# Shaping a minibinder against a bacterial glycosyl transferase

The target is a bacterial glycosyl transferase.

Target sequence: MSIKVIPVYLPQFHQIPENDNWWGEGFTEWVNVRNAKPLFDGHNQPRIPLNHNYYDLSDIETLKWQCQLARKYGVYGFCMYHYWFNGHLLLEKPMEMLLAHPEIDINYCISWANHDWNDSWKAKDGAPQTLISHDFDDEQDWVNHFNYMLPFFKDPRYMCENDKPIMVIYVPNLIRKLNKMLDIWTQMAKDAGFEGLTYIYQSAASTYDNSWDKSKFAYGVEMNPQYINLLYNNEPQKVPFWFVKTVRFIKQLFHINRSLAPFMYNRKSVRRLDYDLCWKNILKHKPVAENLIPCAFTDWDNTPRHRMNGYLYDGMTASKFKRYFKELVTKVKREYHTDMIFVFAWNEWAEGGYLEPDERNGYALLEAIEDALKS

Starting binder: SVEEQLRSHGITIDELLDFVRKFHFIPDELREFLRAFGFSNDDFLEAVNHPKFQKYFLDFDGFFFRR

Here is the predicted structure of the unmutated complex.
Amino acid sequence: MSIKVIPVYLPQFHQIPENDNWWGEGFTEWVNVRNAKPLFDGHNQPRIPLNHNYYDLSDIETLKWQCQLARKYGVYGFCMYHYWFNGHLLLEKPMEMLLAHPEIDINYCISWANHDWNDSWKAKDGAPQTLISHDFDDEQDWVNHFNYMLPFFKDPRYMCENDKPIMVIYVPNLIRKLNKMLDIWTQMAKDAGFEGLTYIYQSAASTYDNSWDKSKFAYGVEMNPQYINLLYNNEPQKVPFWFVKTVRFIKQLFHINRSLAPFMYNRKSVRRLDYDLCWKNILKHKPVAENLIPCAFTDWDNTPRHRMNGYLYDGMTASKFKRYFKELVTKVKREYHTDMIFVFAWNEWAEGGYLEPDERNGYALLEAIEDALKS
Amino acid sequence: SVEEQLRSHGITIDELLDFVRKFHFIPDELREFLRAFGFSNDDFLEAVNHPKFQKYFLDFDGFFFRR
């Protein structure tokens, strides 16, 4: 069975007016990546792209380079994040440029990142401000959204299963009228000449949550490392047991009916999880359903955005990823009913999850993909 | 429900969420916090599936970059 390696793709490496307004003139993902500093002795920050290639995704030559690089090392294509807020697009230029340039050799699919945006990491008082939000109950918007996506579904390079274009929805269970929307989308796809859509749910929480109706979805993603961290402990206890007991005791003794969180401790050190333990748990985990898609992660470190409130996986090396990814490919052939492996990620530089070359590893992460696929 | 069990311990879901947000809990820390009140791992998993908690984990675990 030939395995299709599908890393998720972040389009936030070009300037848009909304980000300028929210985060400052000239904001792209590179701002946080470039400005990251070590938080402890030996911390691998900042992450530096090979040859200081702080690229701009509004440049077609960047997109061509990415696609050529991915195909060279055996990456099947990209699962591209798509941001649609009731007709308001964000970060759409890379995918629209890809559509406009059919000569670029890549497969791709859409993942609708359907969560609201807020400023929670800047909210010192614990009350984040909503920056942009969805109205999921707007039925005309469902039609408008499908019509926007239809040209991409018709692209010969668009990922399709049994004449049903792949449609990933990141958090489907946020959508109150989900089944009605999917029925409309399926019928619109049939009216356009397809057999329907192949629906995939992606977020770790949605995949783990059995309380919502998954029956219209062909697949769910084990979106690691978040998914495995929901199932297994990764680190020693960091919240002191006495502290939790003390808070409960004080509330009971003084009959406090308000949160004590405003008087609580701010973090003095970044959380460091165990990379090897995380991968061990991924590899030992048995899929809980027949329709799950396995997911690899290269690394995770979100401290460029969150500073001391972030977390990272300690002990990552390219040679460890090479070994673990090869083991995952073997596991997938034995234990899963799909030819797909998702990867976190192609270019999540501010979260430490990328396959693109950096100064530390050169091309070693991409070479790990290529090596695993040879067997 | 986990909400009802929390209330029996003198805690609302909103108070728990506010605590989680102020401390920037990752799942391991929320699991241990709930365990200190006698909740099982299954109760923890029910809690993280609550709509308010799912929104928090989406906001924290990487969705800032999709802004």

Every structure and every effect on binding described here comes from computation, not from experiment.

## Helix 3 and the surrounding contacts

Problem: In binder helix 3, Pro27 rests on target Leu230, while Glu29 touches target Val239 and forms salt bridges with Arg267 and Arg271. Should P27A with E29I be avoided?

Solution: Yes, predicted binding drops, and the starting design remains the template. The mutant has no reliable pose. Losing the charge pairing is a plausible cause, though neither change is isolated.

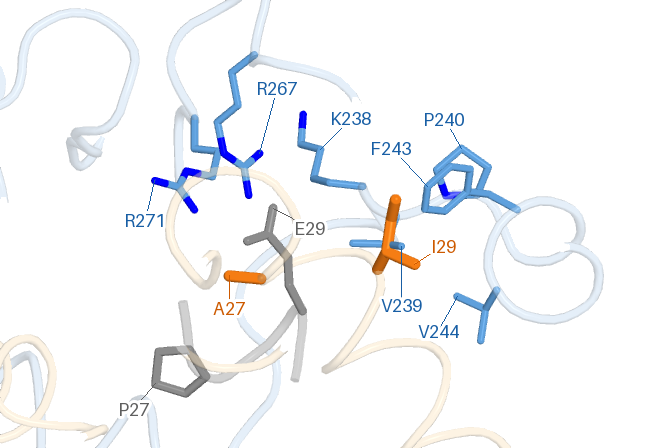
E29I and P27A, with old side chains gray, new ones orange, and target residues including Val239, Arg267 and Arg271 blue. In every panel, a dashed line is a polar contact in that particular model; the description keeps to bonds found in a majority of the models.

Problem: Binder Phe37 lies against target Val244, and binder Phe60 against target His306. Binder Asp61 grazes target Trp300, Tyr311 and Glu351, while binder Phe63 has no steady partner. Is the F37D, F60Y, D61N, F63M mutant predicted to strengthen or weaken binding?

Solution: It is predicted to weaken it, and no dependable pose emerges. A charge beside a hydrophobic valine may be costly, but any of the changes could be responsible.

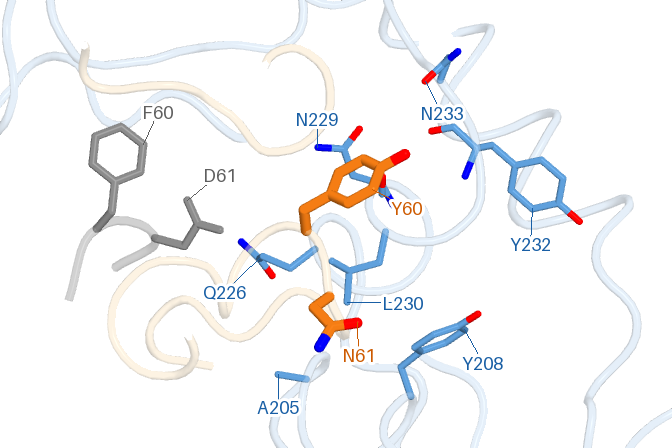
D61N and F60Y, with target Tyr208, Gln226 and Leu230.

Problem: In the binder's loops, Ile11 brushes target Lys251, and His24 touches target Asn309 and makes a backbone hydrogen bond to Arg271. If I11V and H24F were made, would binding suffer?

Solution: Yes, binding would be expected to suffer. The mutant cannot be placed with confidence, so a need for histidine's polar ring is only a guess.

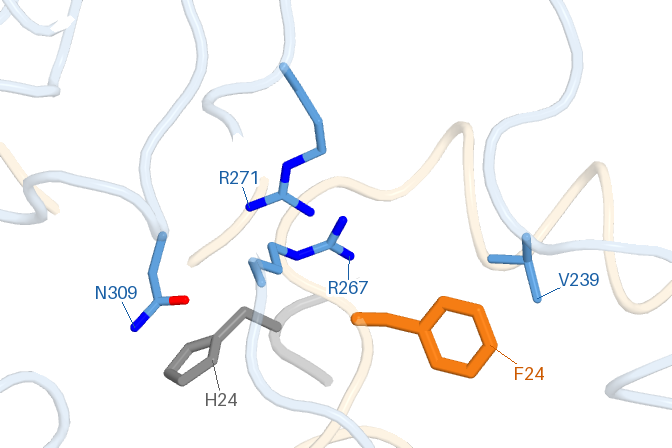
H24F, with target Arg267, Arg271 and Asn309.

Problem: Binder Phe23, in helix 2, meets target Met264 and Tyr265, and its backbone bonds to Arg267. Binder Phe37 touches target Val244, and binder Phe65 has no lasting contact. Suppose F23L, F37Y and F65N were present. Would this be a poorer binder?

Solution: Yes, a poorer one by prediction, with no settled pose. Leucine may cover the methionine and tyrosine less well, though the changes cannot be separated.

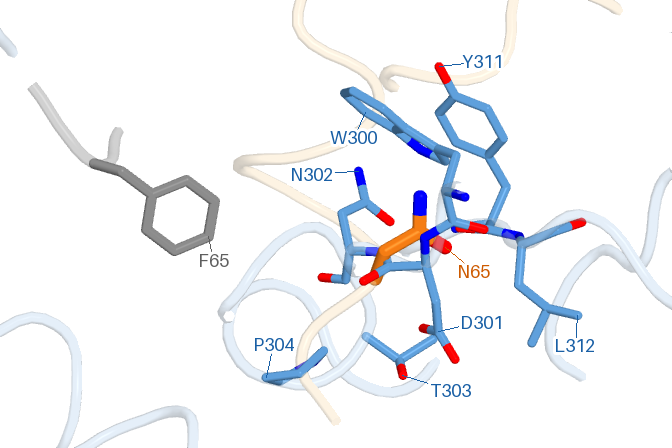
F65N, with target Trp300, Asn302 and Tyr311.

## Helices 4 and 5 and the loops

Problem: Binder Asp28, in helix 3, hydrogen-bonds to the target backbone at Asn234 and Glu235. Binder Asp59, in helix 5, bonds to target Asn118. How does D28G with D59E compare with the template, still the starting design?

Solution: It is predicted to outperform the template, and replaces it. Gly28 only skims target Glu235, while Glu59 keeps the Asn118 bond. The binder shifts, bringing its Val48 onto target Leu230 and its Phe23 off target Tyr265. These contacts do not clearly explain the gain.

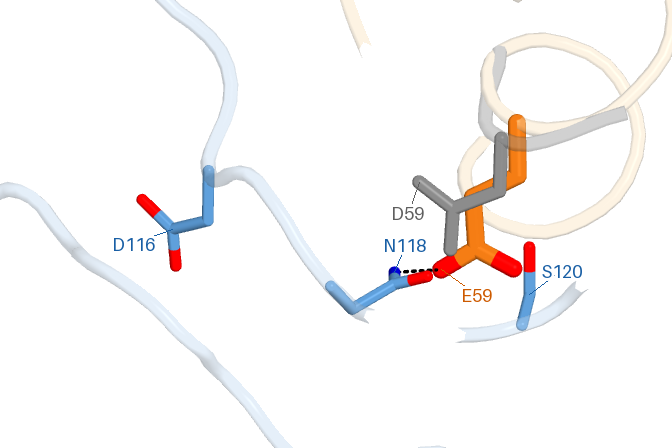
D59E, with target Asp116, Asn118 and Ser120.

Problem: Binder Phe25 lightly touches target Arg267 and Arg271. Binder Asp61 now meets target Gln226 and bonds to Tyr311, while binder Phe65 lies on target Tyr83 with a backbone bond to Trp117. Do F25L, D61N and F65P weaken binding?

Solution: No, they strengthen predicted binding, and all enter the template. In a shifted pose, binder Leu25, Phe19 and Phe23 gather on target Tyr265. Binder Pro65 meets target Trp23, and binder Asn61 makes only glancing contacts. The added hydrophobic packing may be what helps.

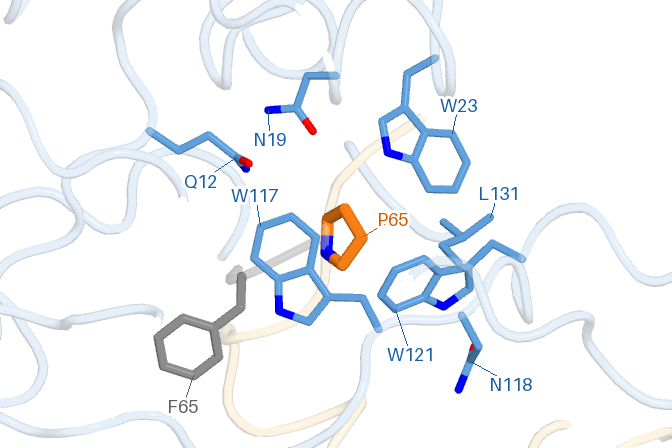
F65P, with target Gln12, Trp23 and Trp117.

Problem: In the binder's loops, Leu25 rests on target Tyr265 and Phe63 on target His115. Should L25A with F63M be avoided?

Solution: Not necessarily; the pair is predicted to be neutral, and the template stays. As the pose moves, Ala25 loses the tyrosine, while Met63 reaches target Tyr81, Ala113, His115 and Tyr170. Loss and gain may cancel.

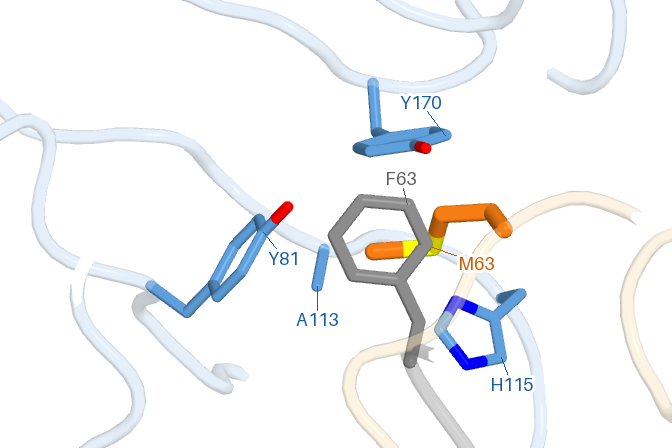
F63M, with target Tyr81, Ala113, His115 and Tyr170.

Problem: In binder helix 4, Leu45 and Val48 sit on target Tyr208 and Leu230 respectively. Binder Glu59 now bonds to target Ser120 and touches Trp121, while binder Leu6 has no steady partner. Is the L6I, L45I, V48T, E59H mutant predicted to strengthen or weaken binding?

Solution: It is predicted to weaken it greatly, leaving no trustworthy pose. Threonine's hydroxyl may suit the leucine poorly, or histidine may fail to replace glutamate's hydrogen bond.

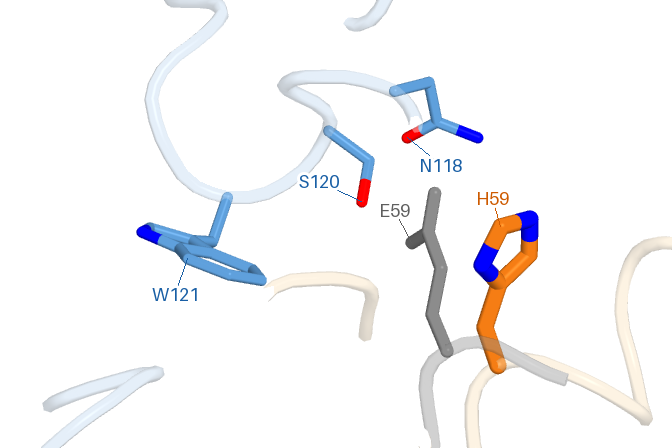
E59H, with target Asn118, Ser120 and Trp121.

Problem: Binder Gly10, in a loop, has no stable contact, and Arg66 in the binder's tail leans on target Arg305. If G10M and R66H were made, would binding suffer?

Solution: Yes, predicted binding would suffer badly. Met10 does engage target Lys251, and His66 reaches target Tyr81, Tyr83, His115 and Glu348. But the binder moves, losing hydrogen bonds from its Arg31 to target Asn233 and from its Asn49 to target Ala205, and its Phe33 leaves target Tyr265. The new contacts apparently do not repay those displaced.

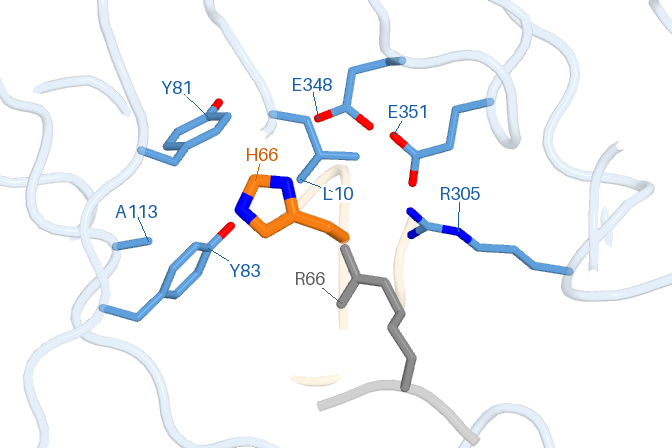
R66H, with target Tyr81, Tyr83, Arg305 and Glu348.

## Along the face of helix 3

Problem: Binder Pro27 now scarcely reaches target Leu230. Suppose P27Y were present. Would this be a poorer binder?

Solution: No, a better one by prediction, and the new template. Tyr27 spreads over target Gln226, Asn229 and Leu230, so its large ring probably fills space that proline leaves open. Elsewhere, binder Phe60 gains a backbone bond to target His306.

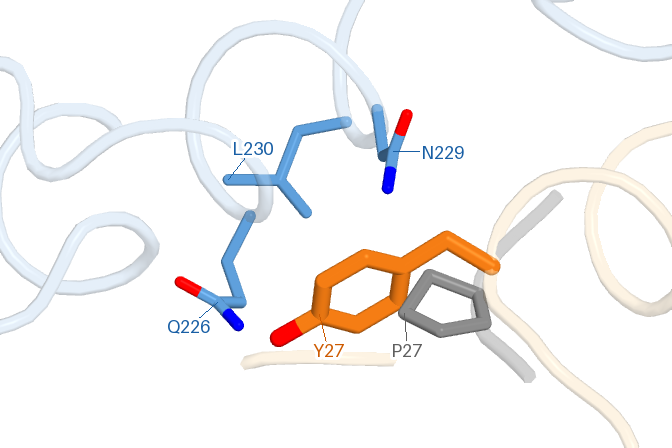
P27Y, with target Gln226, Asn229 and Leu230.

Problem: Binder Arg31 hydrogen-bonds to the target backbone at Asn229, Leu230 and Tyr232. Binder Arg21 grazes target Gly126 and Pro128, and binder Phe37 brushes target Arg248. How does the R21N, R31F, F37P mutant compare with the template?

Solution: It is predicted to fall far short, and finds no convincing pose. Phenylalanine cannot donate arginine's hydrogen bonds, and proline may distort the helix; either could contribute.

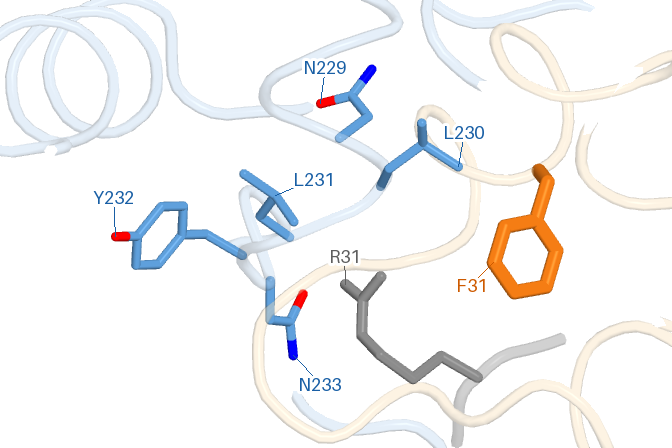
R31F, with target Asn229, Leu230 and Tyr232.

Problem: Binder Phe33 has no steady partner. The binder makes only faint contact through Gly28 with target Glu235, through Phe37 with target Arg248, and through Lys55 with target Asn118 and Thr130. Do G28S, F33Y, F37V and K55A weaken binding?

Solution: No, they strengthen computed binding, and all are kept. Ser28 bonds to target Asn229 and Glu235. Tyr33 settles among target Phe241, Val244, Val247 and Ile250 and bonds to the Thr246 backbone. Val37 touches target Thr246, while Ala55 has no steady contact. Tyrosine plausibly suits a hydrophobic patch with an accessible backbone, but no change earns the credit alone.

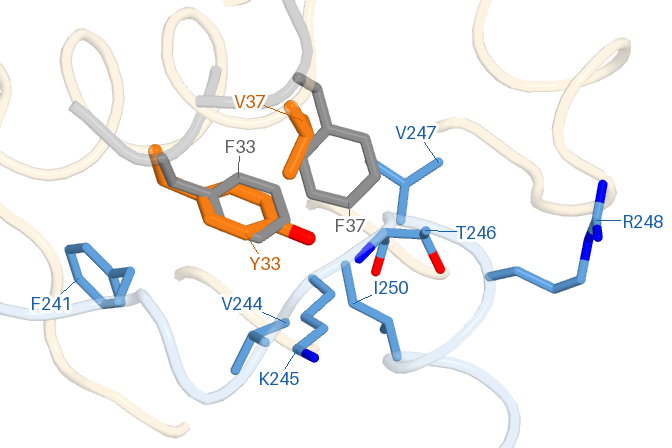
F33Y and F37V, with target Phe241, Val244, Thr246, Val247 and Ile250.

Problem: Binder Glu29 lies against target Phe241 and forms salt bridges with Arg267 and Arg271. Should E29M be avoided?

Solution: Yes, predicted binding drops sharply, no reliable pose remains, and the template stands. Methionine, like the earlier isoleucine, is uncharged, suggesting that these arginines need an acidic partner.

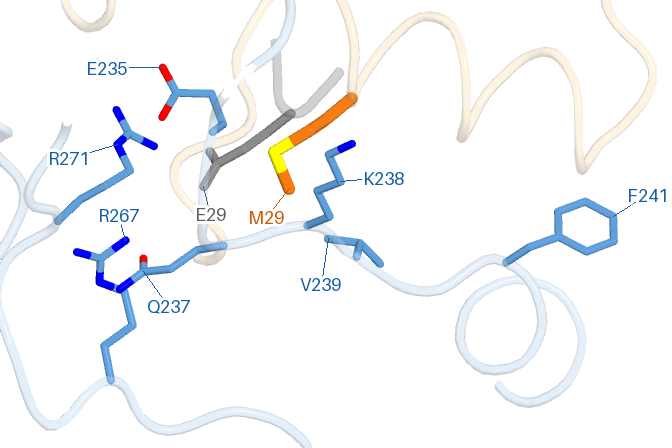
E29M, with target Phe241, Arg267 and Arg271.

## The whole interface

The best design carries F25L, P27Y, D28S (by way of glycine), F33Y, F37V, K55A, D59E, D61N and F65P. Its interface is confidently modelled, and it is predicted to bind far better than the start.

Final binder: SVEEQLRSHGITIDELLDFVRKFHLIYSELREYLRAVGFSNDDFLEAVNHPKFQAYFLEFNGFFPRR

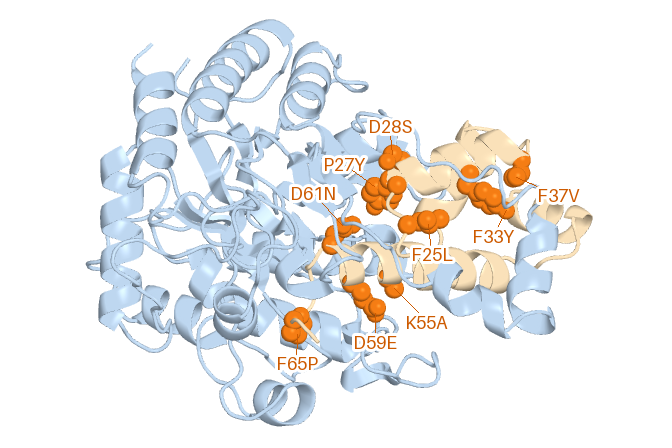
The final complex, with the target pale blue, the binder pale orange, and side chains that differ from the start as orange spheres.

The predictions favor a binder helix 3 that mixes charge with aromatic bulk. Single changes give the clearest evidence: glutamate at 29 facing target Arg267 and Arg271, and tyrosine at 27 covering target Gln226, Asn229 and Leu230. Grouped changes suggest hydrogen-bond donors at binder positions 28 and 31, and tyrosine at 33 for the patch around target Val247.

Elsewhere, the modelled interface uses hydrophobic binder Phe23 on target Met264, Leu45 on target Tyr208, and Pro65 on target Trp23, with binder Glu59 bonding to target Ser120. The predictions argue against a hydrophobic residue at 29 and, more tentatively, against removing binder Arg31, putting aspartate or proline at 37, or gaining loop contacts at the expense of established hydrogen bonds.